# Reshaping a nanobody interface against ribosomal protein bS6

The target was bS6, a protein of the small ribosomal subunit from Enterobacterales: MRHYEIIFMVHTDQSEQVSKIIEHYTTIIKKNSGYVHRLEDWGRRQLAYPIKKLHKAHYVLMNIETSTKILEEIIQDLKLNSAILRNMILKIKSAVTEPSPMFKVKEEKNIDNGN

The starting binder was a nanobody of 123 residues: EVQLVESGGGLVQPGGSLRLSCAASGFTSSIYLEGWFRQAPGQEREFVALIHVEFGVLDYSDSARGRFTISRDNAKNTVYLQMNSLKPEDTGVYFCAARTYDSGGGGSIKYYWGQGTQVTVSS

In silico complex, binder last:
């Protein structure tokens, strides 16, 4: 089991699918004895420069613990999902459970995600 | 040695402008998130603005939105905060912060803070 940070940006036209996308990856991880240690849905955020002519994107942050094989499955799934504009996956040494500094206020207004 | 060095603070009248700079040097890890935080005396450090270096995502606190602009010069490895329409409530020490990733040794994320630059808005 290894720790990862996943960031993905969703096309603003697909913002209503974000909960389903999150649930999909959460289910894959938990079904395979993994953990989701932090999940932050940042909502629609301004971009410093356009991406595919978009000036905003829906930004999601996940800190997970899973096997290398399951991570590879998630990577392939992200690549094939046309709603995903960009993604970044970082291998990290340990679990991250604390809210990010910039999401702290919005987490109090959003859903309970089982911190 | 890794350093974040803020500059551009000072004394300004209400309605004035300042441009803060934060120069990053000595980083061998990738900086992927940078931002500005501020702290008034007797208060907790509060978020002002951020930029995600690779994705270009921007965010602002409610008090900064519409008056402040964060930007980054990747060639100079420097992040800026243009502060317009300054108010006495903006007074405080402004800190630059960076979040880095180093893939070495199994991957690590670290936070770095500058020493801060004083901004005083007073008539």
């Amino acid at each position: 089991m290894r720790h990862y940070e996943i960031i993905f940006m969703v096309h603003t036209d697909q913002s209503e699918q974000v909960s389903k996308i999150i649930e999909h990856y959460t289910t894959i991880i938990k079904k395979n004895s993994g953990y989701v240690h932090r999940l932050e849905d940042w909502g629609r955020r301004q971009l410093a420069y356009p991406i595919k002519k978009l000036h905003k994107a829906h930004y999601v942050l996940m800190n997970i613990e899973t096997s290398t094989k399951i991570l590879e499955e998630i990577i392939q799934d992200l690549k094939l999902n046309s709603a995903i504009l960009r993604n970044m996956i970082l291998k990290i040494k340990s679990a991250v459970t604390e809210p990010s500094p910039m999401f702290k206020v919005k987490e109090e207004k959003n859903i309970d995600n089982g911190n | 040695e890794v350093q974040l060095v803020e500059s551009g603070g000072g004394l300004v009248q209400p309605g004035g402008s300042l441009r803060l700079s934060c120069a990053a040097s000595g980083f061998t890890s990738s900086i992927y998130l940078e931002g500005w935080f501020r702290q008034a005396p007797g208060q907790e450090r509060e978020f002002v603005a951020l930029i995600h270096v690779e994705f270009g995502v921007l965010d602002y606190s409610d008090s900064a939105r519409g008056r402040f602009t964060i930007s980054r010069d990747n060639a100079k490895n420097t992040v800026y905060l243009q502060m317009n329409s300054l108010k006495p409530e903006d007074t405080g020490v402004y800190f630059c912060a960076a979040r880095t990733y180093d893939s070495g040794g199994g991957g690590s994320i670290k936070y770095y803070w500058g020493q801060g630059t004083q901004v005083t808005v007073s008539s």

Numbering runs sequentially along each chain and follows no antibody scheme. All structures and binding outcomes here were computed, and none was checked by experiment.

The site spanned the target's strands and neighbouring loops. The binder's CDR2 lay against a largely hydrophobic patch around target I7, M9, Y59 and M88, and paired its backbone with target Q46 and A48. CDR1 reached target E5, L90 and M102, while CDR3 ran along target L90 to K93.

A script chose the mutations. Each mutant was built on the best design so far, called the parent, and compared with it.

## CDR2 and its surroundings

The first mutant was L58A. Binder L58 had packed against target Q46, L47 and A48, with a backbone hydrogen bond to Q46. The result was predicted to be a looser binder than the parent and could not be placed reliably on the target. Alanine can make the same backbone bond, so the loss probably came from the missing side chain, which may have held the paired backbones in place.

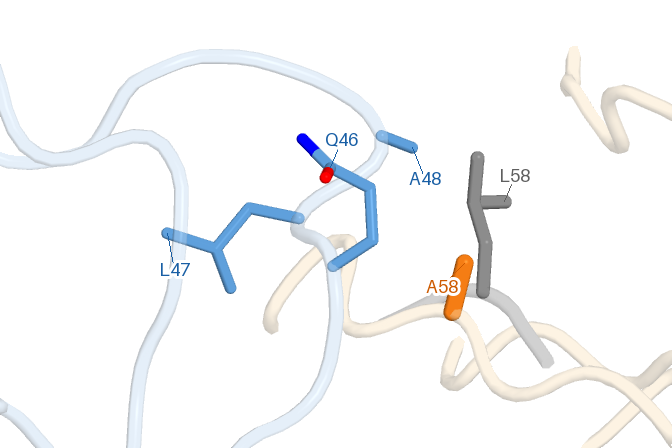
L58A, with the old side chain in gray, the new one in orange and target Q46, L47 and A48 in blue. Only one of the repeated predictions is pictured each time, with dashes for its possible hydrogen bonds; a bond that most other predictions lack is treated as absent in the text.

Consider G56A, at a glycine whose backbone hydrogen-bonded to that of target A48. Predicted affinity was about level with the parent's, and the parent stayed. The alanine kept the bond and added packing against target A48 and Y49, but binder E54 lost its backbone hydrogen bond to Y49. The gain and loss may have cancelled.

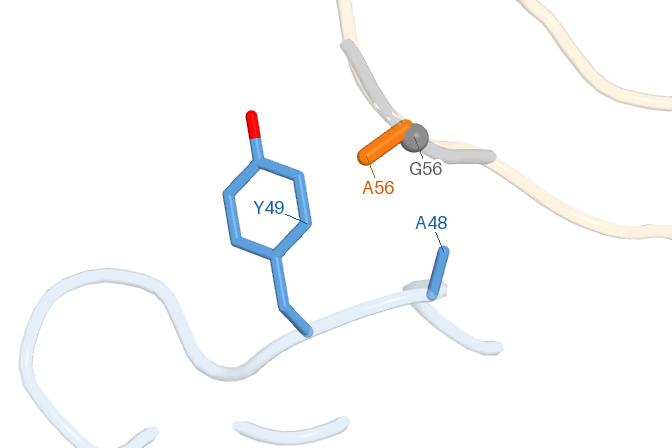
G56A beside target A48 and Y49.

In E34M+L50M+D59N, binder E34 had made no steady contact, L50 had rested on target M102, and D59 had formed a salt bridge with target R45. The combination improved predicted affinity and became the parent.

Binder M34 only grazed target M102, while M50 reached both W42 and M102. Binder N59 lay against target W42 and hydrogen-bonded to R45 and the M102 backbone. In the framework, F47 gained contact with target M102, and R65 came near the similarly charged target R45. Fuller coverage of the tryptophan and methionine plausibly outweighed the lost salt bridge, though no single mutation can take the credit.

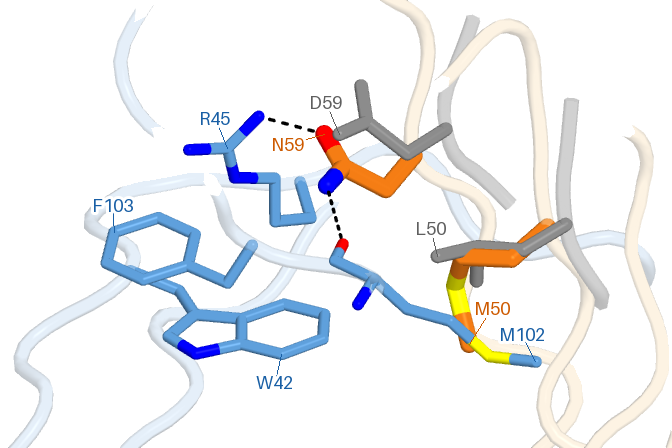
D59N and L50M with target W42, R45, M102 and F103.

Next came E54M+L58I. Binder E54 had touched target M88 and made a backbone hydrogen bond to Y49, while L58 lay along target Q46 to A48. This mutant was modelled as a looser binder than the parent. It had no dependable pose, so the contacts could not explain the loss.

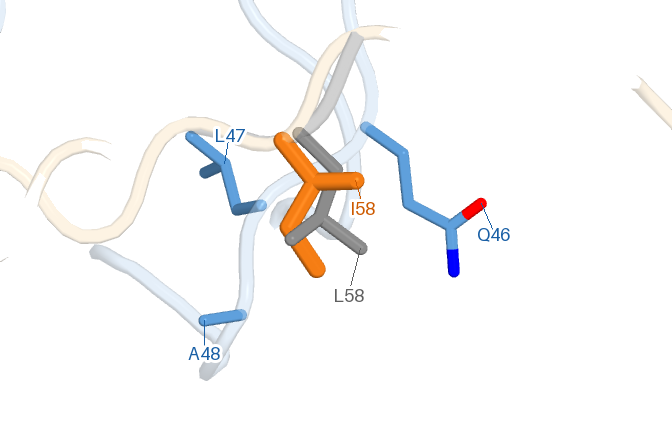
L58I against target Q46, L47 and A48.

Take M50L+V57A, which altered the methionine on target W42 and M102 and a valine nestled among target M9, R45, L47 and Y59. Predicted affinity fell far below the parent's, and no clear binding arrangement emerged. The starting design had accommodated leucine at position 50, so suspicion leaned toward a gap left by the smaller alanine, although V57A was not isolated.

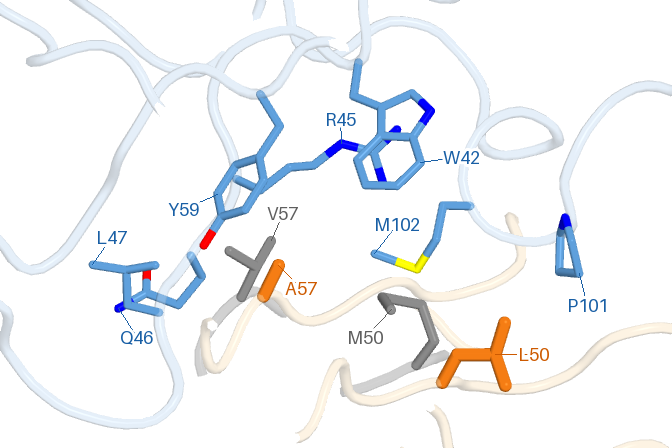
V57A and M50L amid target W42, R45, L47, Y59 and M102.

F55V+L58N changed the phenylalanine spanning target I7, M9, R86, N87 and M88, along with the leucine beside target Q46 to A48. The pair greatly weakened predicted affinity and left the pose uncertain. Valine covers less surface than an aromatic ring, and asparagine is polar, so both may have removed hydrophobic packing.

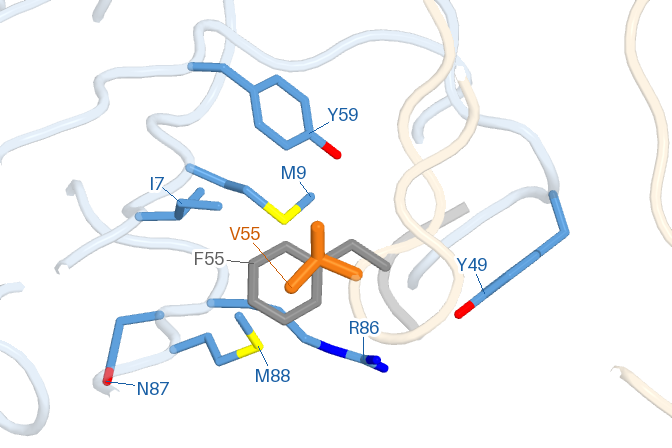
F55V with target I7, M9, Y59, R86, N87 and M88.

## Across the strands, from CDR2 to CDR3

The next mutant was V57Y+N59K+Y101M. Binder V57 had sat by target M9 and Y59, and N59 had linked target W42, R45 and M102. Binder Y101 had lain on target L90 and K91, hydrogen-bonding to the K91 backbone. The result was predicted to bind far more loosely than the parent, with no trustworthy pose. Crowding at position 57, a lysine facing target R45 and loss of the tyrosine at 101 were all possible causes.

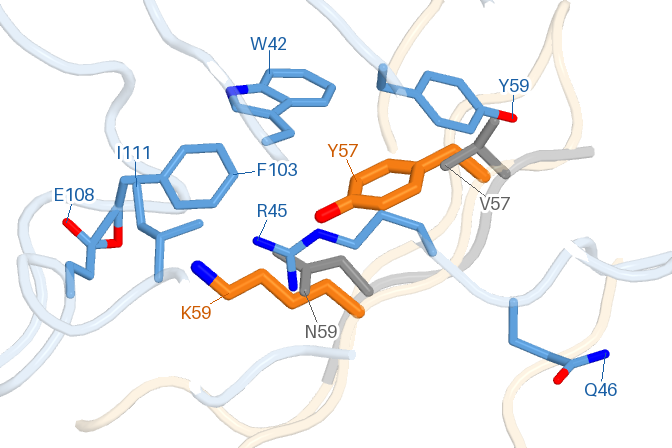
V57Y and N59K near target W42, R45, Q46, Y59 and F103.

Consider Y32R+Y101Q+G106E. Binder Y32 had hydrogen-bonded to target E5 and touched L90, Y101 had covered target L90 and K91, and G106 had paired its backbone with target K93. Computed affinity dropped sharply from the parent's, and the complex could not be modelled with confidence. Removing two rings from target L90 may have hurt, as may replacing a flexible glycine.

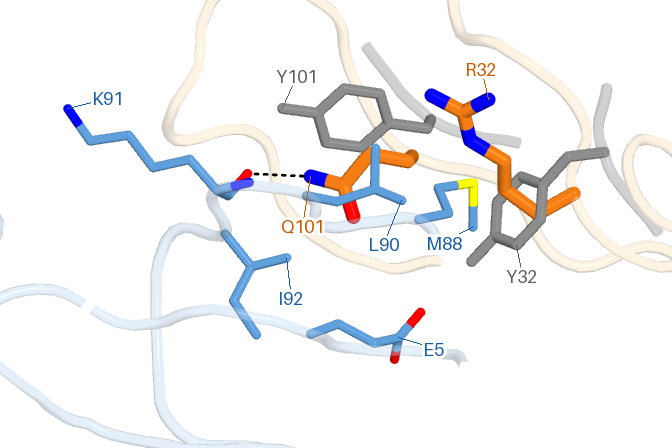
Y101Q and Y32R with target E5, M88, L90, K91 and I92.

E54M+T100V replaced the glutamate touching target M88 and Y49 and a CDR3 threonine with no steady target contact. It improved predicted affinity, and both mutations were carried forward. Binder M54 kept the backbone bond to target Y49 but no longer packed against M88, and V100 made no lasting contact either. The contacts did not explain the gain, though an effect on loop shape was conceivable.

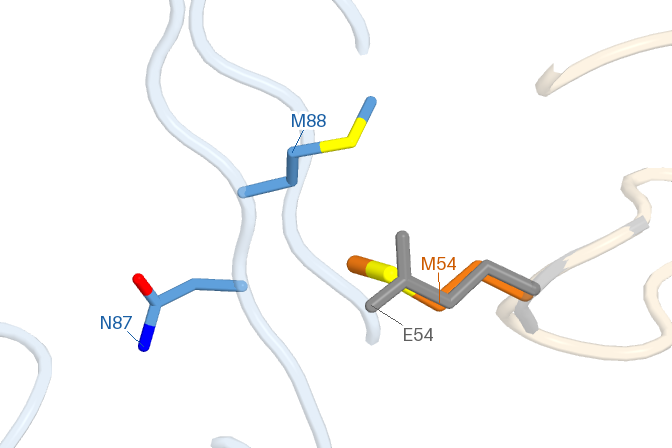
E54M near target N87 and M88.

Then came A97K+G107D. Binder A97 had just brushed target M102, and G107 had shared a backbone hydrogen bond with target K93. The mutant was predicted to be a much looser binder than the parent.

Binder K97 found no steady partner, while D107 formed a salt bridge with target K91 in place of the K93 bond. Binder N59 gained packing on target M102, but F37 lost it. Binder H52 also lost contact with target Y59, and M54 its bond to target Y49. Such scattered changes suggested a shift in fit that the new salt bridge could not repay.

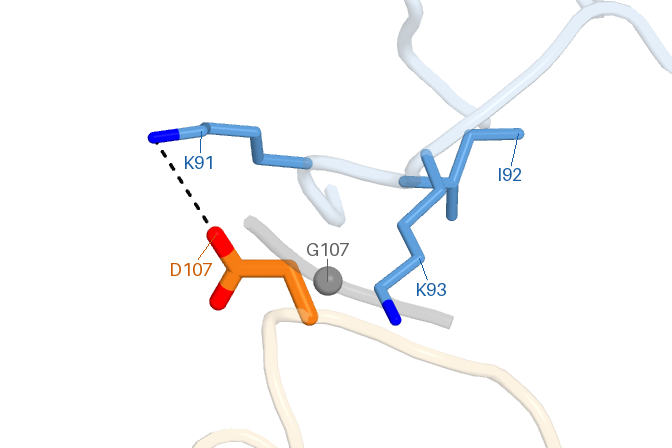
G107D alongside target K91, I92 and K93.

## The flanks of the site

Now take L58I alone, at the leucine lining target Q46, L47 and A48. Predicted affinity was neither clearly raised nor lowered, so the parent was retained. Isoleucine kept the backbone bond to target Q46 and packed only against A48, which apparently sufficed. This mutant differed from the earlier E54M+L58I design only by T100V, hinting that the surrounding sequence affected what CDR2 tolerated.

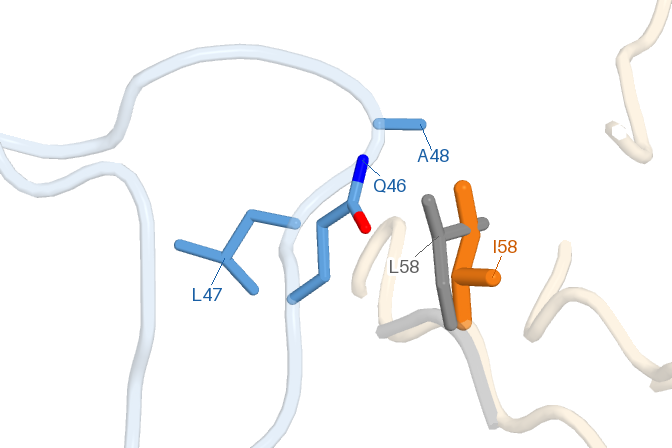
L58I beside target Q46, L47 and A48.

N59T+Y111F altered the asparagine bonded to target R45 and the M102 backbone, plus a tyrosine resting on target P101 and M102. It weakened predicted affinity severely. Binder T59 touched target R45 and M102 but lacked the hydrogen bonds and the W42 contact, and F111 had no steady contact. Binder R65 no longer sat near target R45, but any relief from repulsion seemed too small to offset those losses.

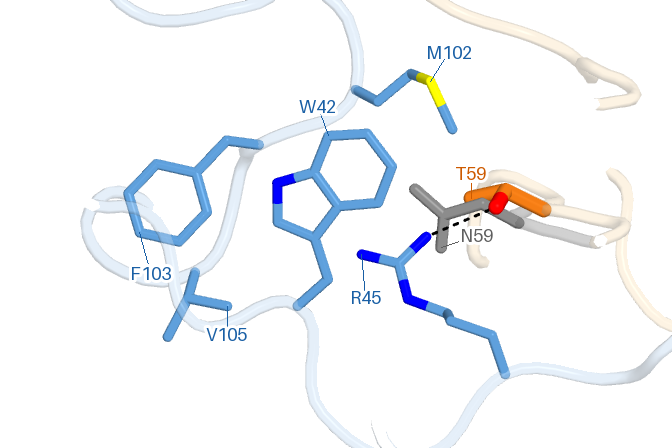
N59T with target W42, R45, M102, F103 and V105.

L58F+N59Y+Y111I was evaluated next. The old residues had contacted, respectively, target Q46 to A48, the W42, R45 and M102 cluster, and P101 and M102. The result was modelled as a far looser binder than the parent, without a reliable pose. Adjacent aromatic rings may have crowded CDR2, although the change at 111 could also have contributed.

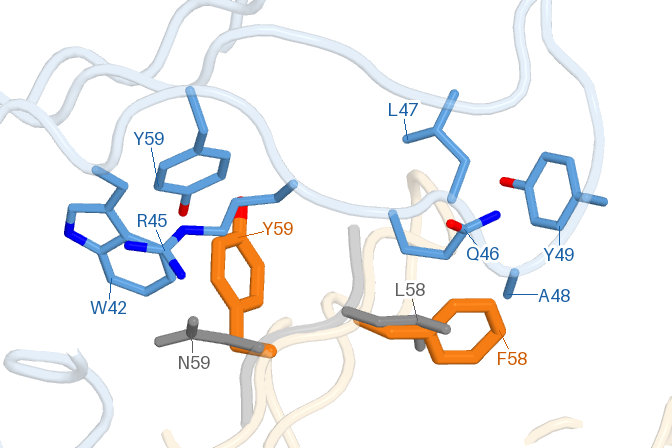
N59Y and L58F, laid onto the earlier design's pose, with target W42, R45, Q46, L47 and A48.

Consider G107W, at a CDR3 glycine paired with the backbone of target K93. Relative to the parent, expected affinity was greatly lowered, and no convincing complex formed. Glycine allows close approach and backbone angles that other residues resist. A need for either would fit both this result and the mutant containing G107D.

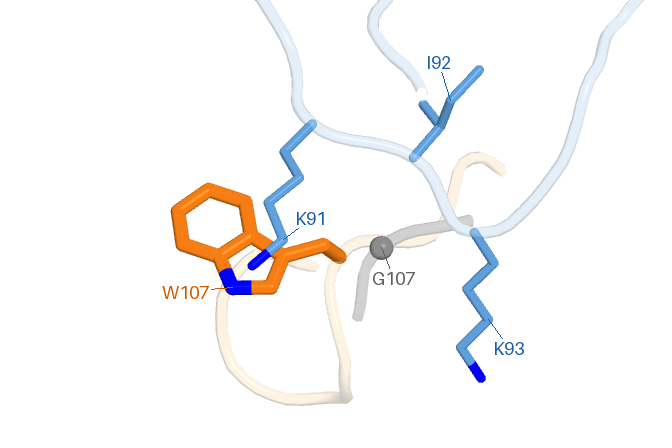
G107W next to target K91, I92 and K93.

## Around target Y59

H52I replaced a histidine that leaned on target Y59. It weakened predicted affinity relative to the parent. Isoleucine still touched that tyrosine, and binder F55 gained contact with it too, so the contacts offered no clear explanation. Histidine's flat, polar ring may have suited the space better than a branched hydrocarbon.

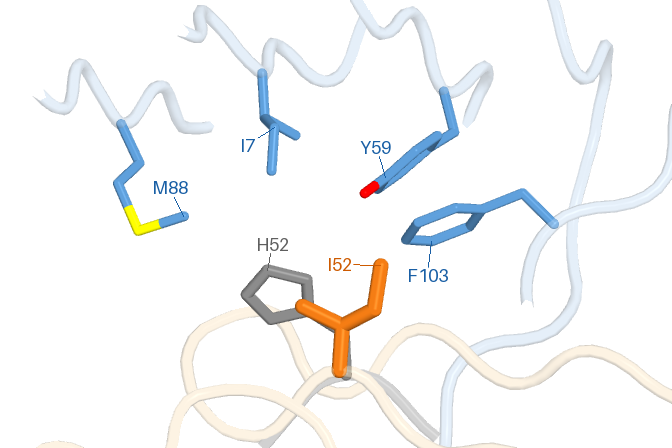
H52I among target I7, Y59, M88 and F103.

The next mutation was L33E, at a CDR1 leucine that had packed against target M102. The mutant was predicted to be a tighter binder than the parent and replaced it. Glutamate traded that packing for a hydrogen bond to target Y59. A tyrosine hydroxyl can donate a hydrogen bond to a carboxylate, and satisfying it was probably worth more than the leucine's contact with M102, which other binder residues still covered.

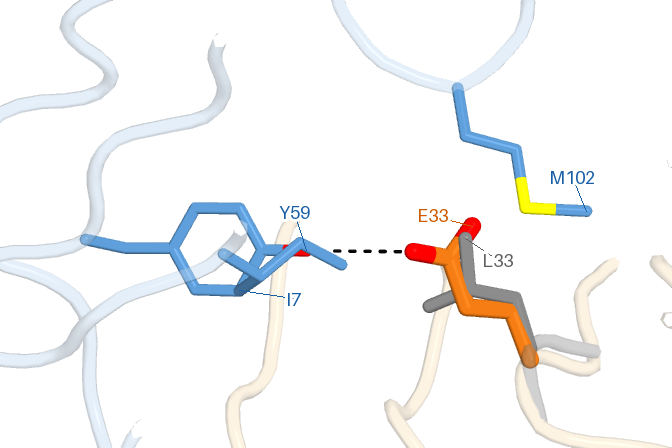
L33E with target I7, Y59 and M102.

Take V57A+N59D. Binder V57 had fitted against target M9, R45 and Y59, while N59 had touched target W42 and bonded to R45 and the M102 backbone. Predicted affinity fell far below the parent's, leaving no credible pose. Alanine may again have left a gap, and aspartate lacks asparagine's side-chain hydrogen bond donor, but their effects could not be separated.

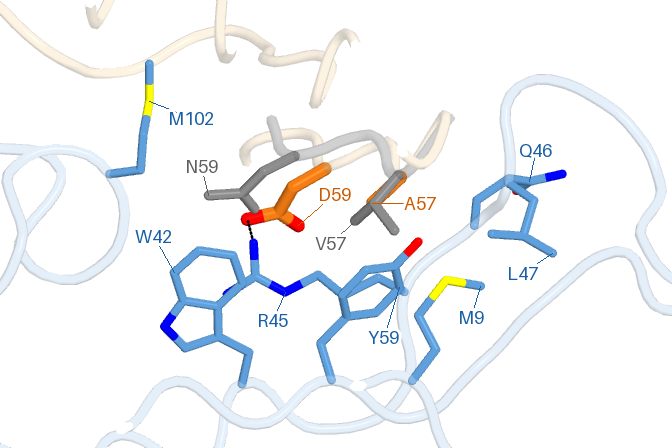
V57A and N59D with target M9, W42, R45, Y59 and M102.

## The whole interface

The best design carried L33E+E34M+L50M+E54M+D59N+T100V: EVQLVESGGGLVQPGGSLRLSCAASGFTSSIYEMGWFRQAPGQEREFVAMIHVMFGVLNYSDSARGRFTISRDNAKNTVYLQMNSLKPEDTGVYFCAARVYDSGGGGSIKYYWGQGTQVTVSS

It was predicted to bind far better than the starting nanobody, with moderate confidence in the modelled interface.

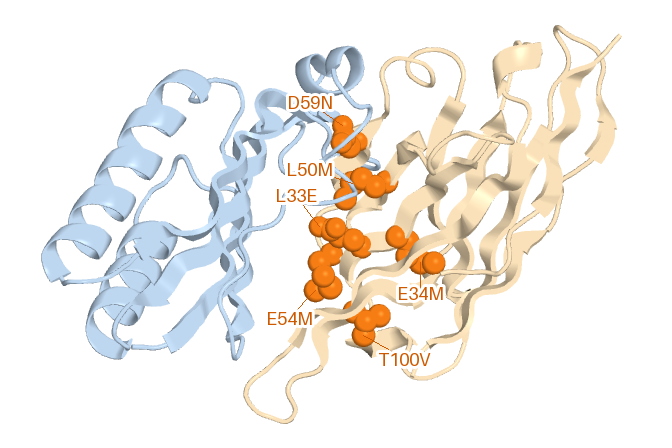
The final complex, with the target in pale blue, the binder in pale orange and the side chains that differ from the start as orange spheres.

The predictions favored a hydrophobic CDR2 core: an aromatic ring at binder 55 over target I7, M9 and M88, a compact valine at 57, and leucine or isoleucine at 58. Backbone bonds from binder 56 and 58 tied this core to target A48 and Q46. The evidence for 55 and 57 came only from combined mutations.

Around that core, they favored well-placed polar groups. Glutamate at binder 33 and histidine at 52, both facing target Y59, were supported by single mutations. Asparagine at 59 and methionine at 50 appeared to suit target W42 and M102, with the asparagine also bonding to R45, though they arrived together with M34. The best design also kept tyrosines at binder 32 and 101 on target L90, another at 111 on target P101, and glycines at 106 and 107 against the target K93 backbone.

The predictions disfavored mutants that shrank the hydrophobic core, put aromatic bulk at binder 57 to 59, replaced N59 or those tyrosines, or gave the two CDR3 glycines side chains. Salt bridges were a poor guide, since one vanished in a mutant predicted to bind better and another appeared in one predicted to bind much worse. Close fit and satisfied hydrogen bonds seemed to matter more.